The binder, a nanobody, covered a varied surface on bacterial RNA pyrophosphohydrolase: an acidic, proline-rich loop, a helix carrying glutamates, and a patch of aromatic and aliphatic side chains with arginines nearby. All structures and changes in binding described here were predicted, and none was measured.

Target sequence: MIDSEGFRPNVGIILANDNGQVLWAKRIGHNAWQFPQGGIHFGETPEQALYRELREEVGLLPEHVQIIAQTKGWLRYRLPHRYIRPDSDPVCIGQKQKWFLLKLTASTRHIQLNLSDPPEFDEWQWVSYWYPLGQVVNFKRDVYRKAMMELCMLLPQQQTFEKSSL

Starting binder: EVQLVESGGGLVQPGGSLTLSCAASGSTLRIRNAAWYRQAPGKKRELVAEISSGGSTGYMDSVKGRFTISRDNAKNSVYLQMNSLRAEDTAVYYCAADLIGEIPGLLSHWGQGTLVTVSS

Numbering runs sequentially along each chain, without an antibody scheme. In the starting model, the binder's CDR1 met the acidic loop at target Asp117 and Glu120, and CDR2 lay against target His41, Phe42 and Glu56. CDR3 reached target Arg8, Arg27, Leu79, Tyr83 and Phe139. Each trial was built on the current lead, initially this design, and compared with it.

## Trial 1: Positions 30 and 52

Arg30Trp + Ser52Tyr was predicted to destabilize the complex greatly. Binder Arg30 had formed a salt bridge with target Asp117 and rested on Pro118, while binder Ser52 had hydrogen-bonded to target Glu56. The variant could not be placed reliably. Lost polar contacts or added aromatic bulk may have been responsible.

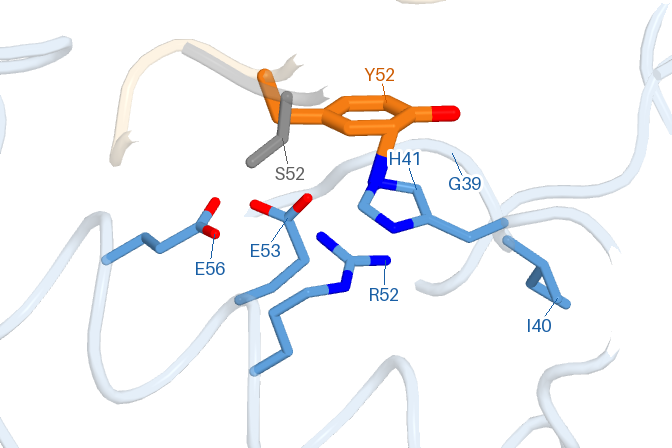
Ser52Tyr near target His41, Arg52 and Glu56, with the old side chain gray, the new one orange and target residues blue. The close-ups each come from a single predicted structure, whose polar contacts are dashed; the discussion ignores those that don't recur across predictions.

## Trial 2: Position 104

Pro104Tyr came out ahead in the prediction and became the current lead. This CDR3 position gave up a backbone hydrogen bond to target Gln95, but the tyrosine lay against target Leu79, Tyr83 and Phe139 and hydrogen-bonded to Tyr83. Although binder Ile103 lost its contact with Phe139, the larger ring probably covered this hydrophobic patch better.

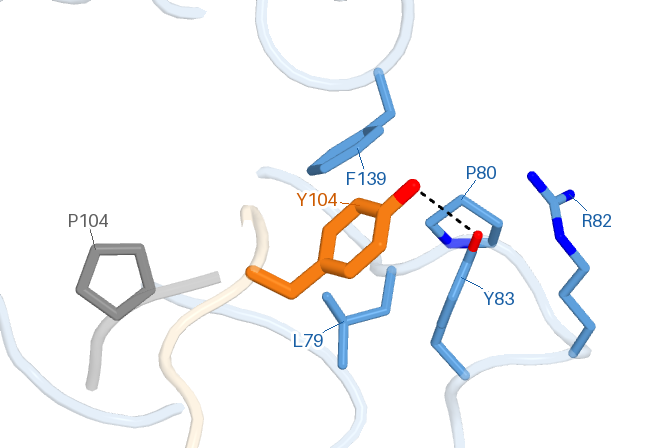
Pro104Tyr among target Leu79, Tyr83 and Phe139, with the old binder overlaid on the new pose.

## Trial 3: Position 103

Ile103Thr left the prediction essentially unchanged and was not kept. The isoleucine's backbone had hydrogen-bonded to target Arg27, whereas threonine made no persistent contact. Apparently neither that bond nor the larger side chain was essential here.

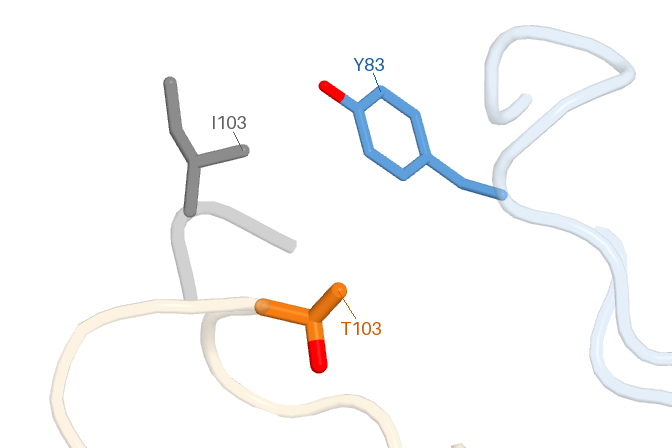
Ile103Thr beside target Tyr83, with the old binder overlaid on the new pose.

## Trial 4: Positions 30 and 55

The predicted effect of Arg30Met + Gly55Tyr was negative. Methionine is long and flexible but cannot replace the salt bridge to target Asp117. Binder Gly55, in CDR2, had only grazed target Glu56. The new arrangement was uncertain, and the two effects could not be separated.

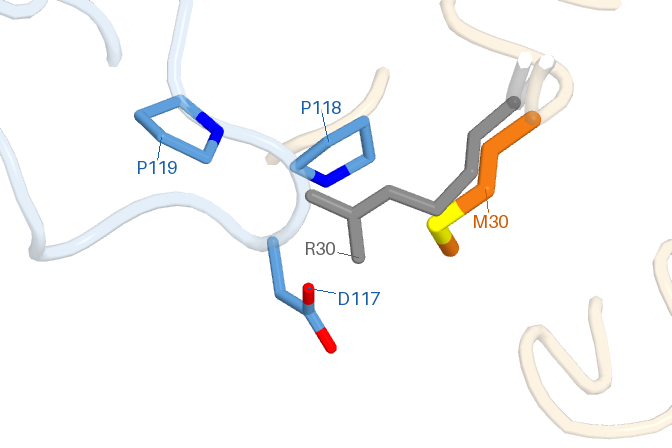
Arg30Met beside target Asp117, Pro118 and Pro119.

## Trial 5: Positions 50 and 98

Glu50Ile + Asp98Glu came out far behind in the prediction. Binder Glu50 had lain against target His41 and hydrogen-bonded to the backbone of Phe42, while binder Asp98 had scarcely reached target Arg8. No dependable structure emerged, but isoleucine's side chain cannot hydrogen-bond, which offers one plausible cause.

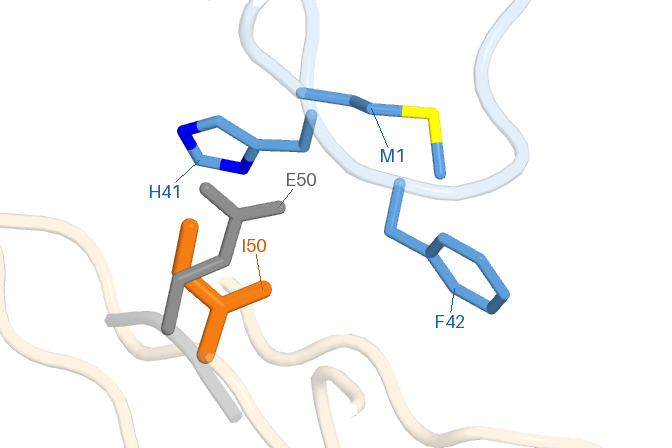
Glu50Ile beside target Met1, His41 and Phe42.

## Trial 6: Position 30

Arg30Ile was predicted to destabilize the complex. Although the variant's contacts were unresolved, this change isolated the value of the arginine. A branched hydrocarbon might still lean on target Pro118, so the likelier loss was the charge pairing with Asp117.

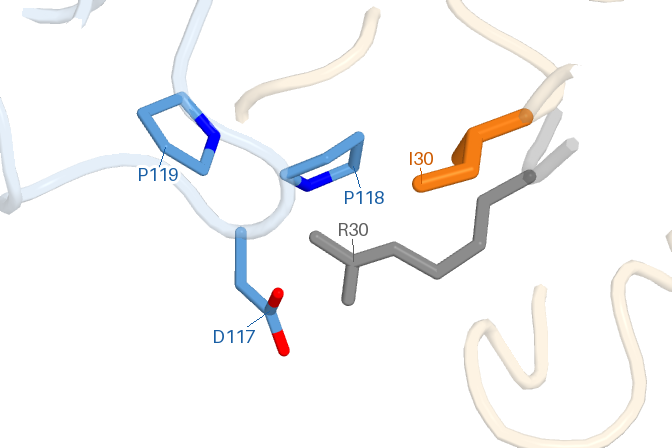
Arg30Ile near target Asp117, Pro118 and Pro119.

## Trial 7: Positions 30 and 54

For Arg30Glu + Gly54Glu, the predicted effect was strongly negative. Binder Arg30 had paired with target Asp117, and binder Gly54 had brushed target Glu56 and Ser116. Adding carboxylates opposite this acidic surface probably caused repulsion, though no trustworthy pose was available to show it.

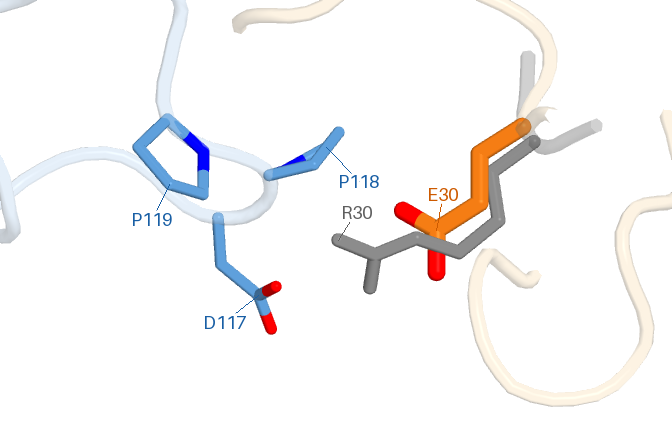
Arg30Glu near target Asp117, Pro118 and Pro119.

## Trial 8: Positions 53 and 108

Ser53Ala + Ser108Leu was predicted to stabilize the complex, and both changes entered the current lead. Binder position 53 lost its packing against target Pro118. Position 108, in CDR3, exchanged a backbone hydrogen bond to target Arg85 for nonpolar contact with target Ile2.

Nearby, binder His109 took up a hydrogen bond to Arg85, binder Leu107 settled against target Tyr83, and the backbone of binder Leu106 bonded to target Arg8. A better-seated CDR3 may explain the gain, but neither change was tested alone.

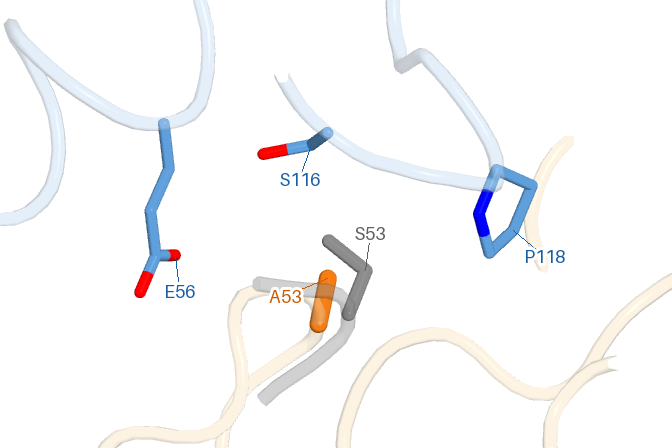
Ser53Ala near target Glu56, Ser116 and Pro118.

## Trial 9: Positions 101 and 106

Gly101His + Leu106Ile came out about level in the prediction and was set aside. Binder position 101 lost its backbone hydrogen bond to target His30. Binder Leu106 had bonded to target Arg8 and touched Tyr77 and Gln95, whereas isoleucine lay against target Glu120. New hydrogen bonds from binder Arg32 and Ala53 to the acidic loop may have offset the losses.

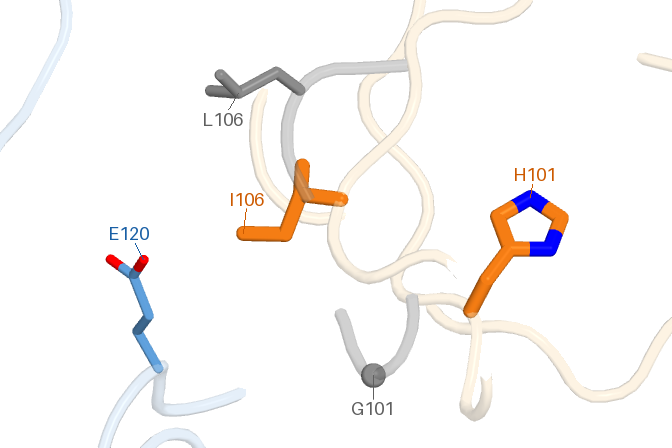
Gly101His + Leu106Ile with target Glu120, the old binder overlaid on the new pose.

## Trial 10: Positions 30 and 104

Arg30Lys + Tyr104Arg had a negative predicted effect. Lysine kept the charge but not the salt bridge to target Asp117. Binder position 104 left target Pro80, Tyr83 and Phe139, and its arginine paired instead with target Glu57 and Glu120. These new salt bridges apparently did not repay the combined losses.

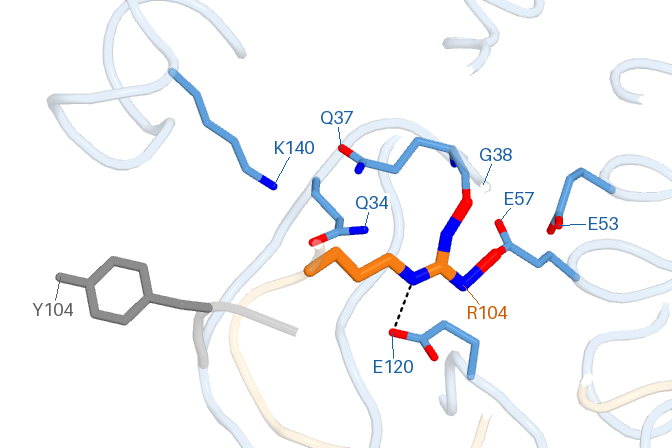
Tyr104Arg near target Gln37, Glu57 and Glu120, with the old binder overlaid on the new pose.

## Trial 11: Positions 31 and 52

With Ile31Phe + Ser52Arg, the design fell far behind in the prediction. Binder Ile31 had made only glancing contact with target Pro118, and binder Ser52 had bonded to target Glu56. Arginine could in principle pair with that glutamate, so crowding by either larger residue is a possible cause, but the geometry remained unsettled.

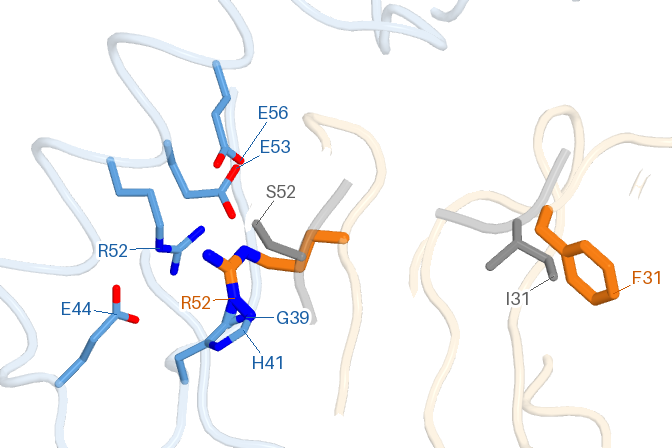
Ile31Phe + Ser52Arg with target His41, Arg52, Glu53 and Glu56.

## Trial 12: Position 98

Asp98Ser was predicted to destabilize the complex. In the current lead, this CDR3 aspartate formed a salt bridge with target Arg8. The short, neutral serine found no lasting partner, suggesting a cost for removing an ion pair without replacing it.

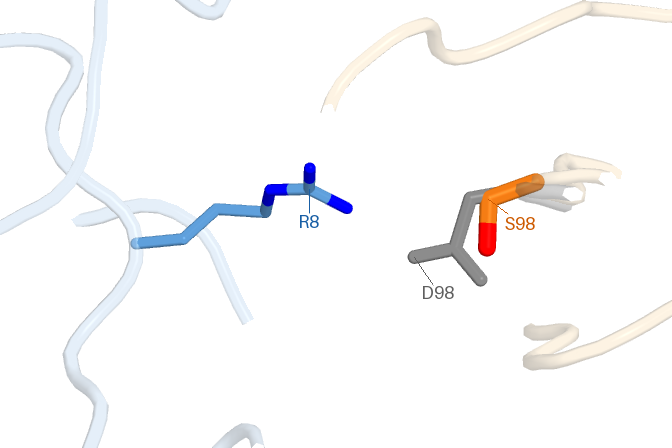
Asp98Ser beside target Arg8.

## Trial 13: Positions 54 and 105

The predicted effect of Gly54Val + Gly105Arg was large and negative. Both glycines had touched the target only lightly, the first at Glu56 and Ser116 and the second at Arg27. Those contacts did not explain the result, and the variant had no reliable pose. Either loop may have needed glycine's small size or backbone freedom.

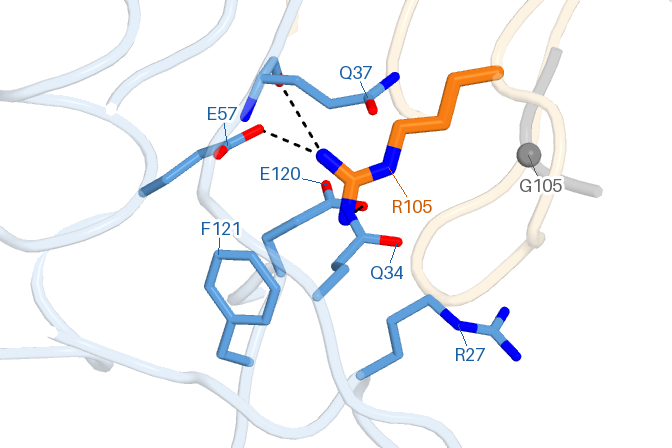
Gly105Arg near target Arg27, Gln37, Glu57 and Glu120.

## Trial 14: Positions 32 and 50

Arg32Leu + Glu50Ile was predicted to destabilize the complex severely. Binder Arg32 had formed a salt bridge with target Glu120, and binder Glu50 had bonded to the backbone of target Phe42. Nonpolar side chains can supply neither interaction, which probably mattered, although the new contacts could not be established.

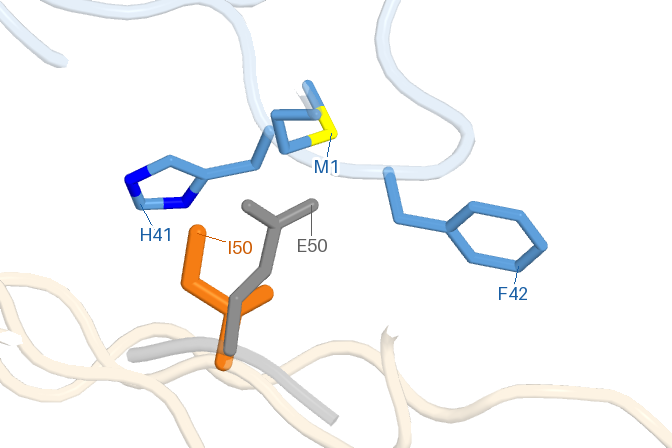
Glu50Ile near target Met1, His41 and Phe42.

## Trial 15: Positions 52 and 105

Ser52Asp + Gly105Arg came out far behind in the prediction. The aspartate paired with target Arg52, but it lost serine's bond to target Glu56 and brought negative charge close to both Glu53 and Glu56. Binder Arg105 formed salt bridges with target Glu57 and Glu120, while other CDR3 residues lost bonds to target Arg8 and Arg27. Repulsion and a disturbed loop may have outweighed the new pairs.

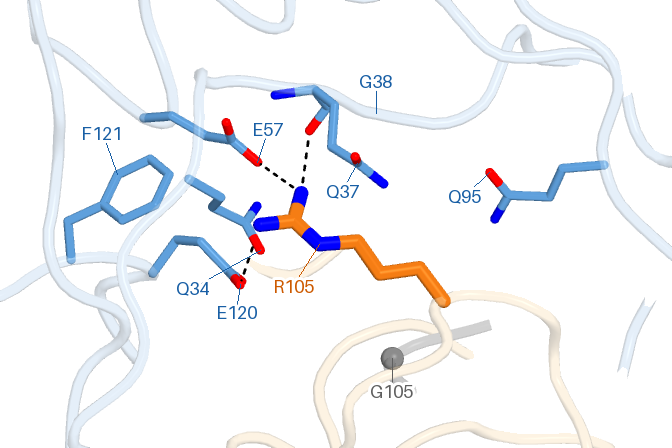
Gly105Arg among target Gln37, Glu57, Gln95 and Glu120.

## Trial 16: Positions 98 and 106

Asp98Arg + Leu106Ile had a positive predicted effect and became the current lead. Binder position 98 switched its salt bridge from target Arg8 to Glu120, despite approaching the like charge of target Arg27. Binder position 106 kept its backbone bond to Arg8 and shifted from target Tyr77 and Gln95 to Leu79, Tyr83 and Phe139. Binder Arg32 also gained hydrogen bonds to the acidic loop.

Unlike serine, arginine replaced the ion pair it removed, which may have helped. Leu106Ile had also appeared in a neutral pair, but neither change was isolated, so the gain belonged to the combination.

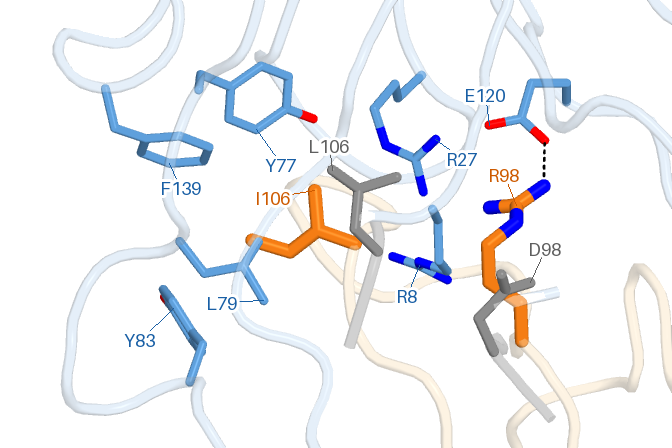
Asp98Arg + Leu106Ile with target Arg8, Arg27, Leu79, Tyr83, Glu120 and Phe139.

## The resulting design

The best design carried Ser53Ala + Asp98Arg + Pro104Tyr + Leu106Ile + Ser108Leu. It came out far ahead of the start in the prediction, with an interface modelled at moderate confidence.

Final binder: EVQLVESGGGLVQPGGSLTLSCAASGSTLRIRNAAWYRQAPGKKRELVAEISAGGSTGYMDSVKGRFTISRDNAKNSVYLQMNSLRAEDTAVYYCAARLIGEIYGILLHWGQGTLVTVSS

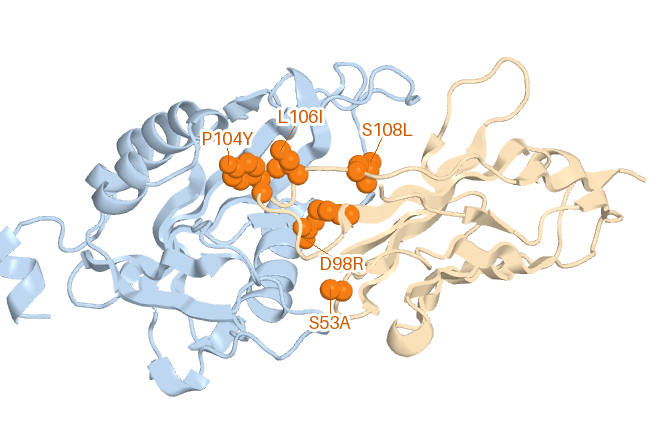
The whole final complex, with the target pale blue, the binder pale orange and the changed side chains as orange spheres.

## What the target wanted

The predictions favored arginine opposite the target's acidic loop: binder position 30 for Asp117, and positions 32 and 98 for Glu120. The evidence was clearest at 30, where every variant lacking arginine fell behind. On the target's Leu79, Tyr83 and Phe139 patch, they favored binder tyrosine at 104. Aliphatic side chains at 106, on the same patch, and at 108 were favored within paired changes.

In CDR2, the favored designs kept Glu50 for the backbone of target Phe42 and a small hydrogen-bonding Ser52 for target Glu56. On the evidence of paired changes, the predictions argued against bulk or charge at binder position 52, replacing the glycines at 54 and 105, and adding acids opposite the target's own. New salt bridges did not ensure a predicted gain when established contacts were lost along the way.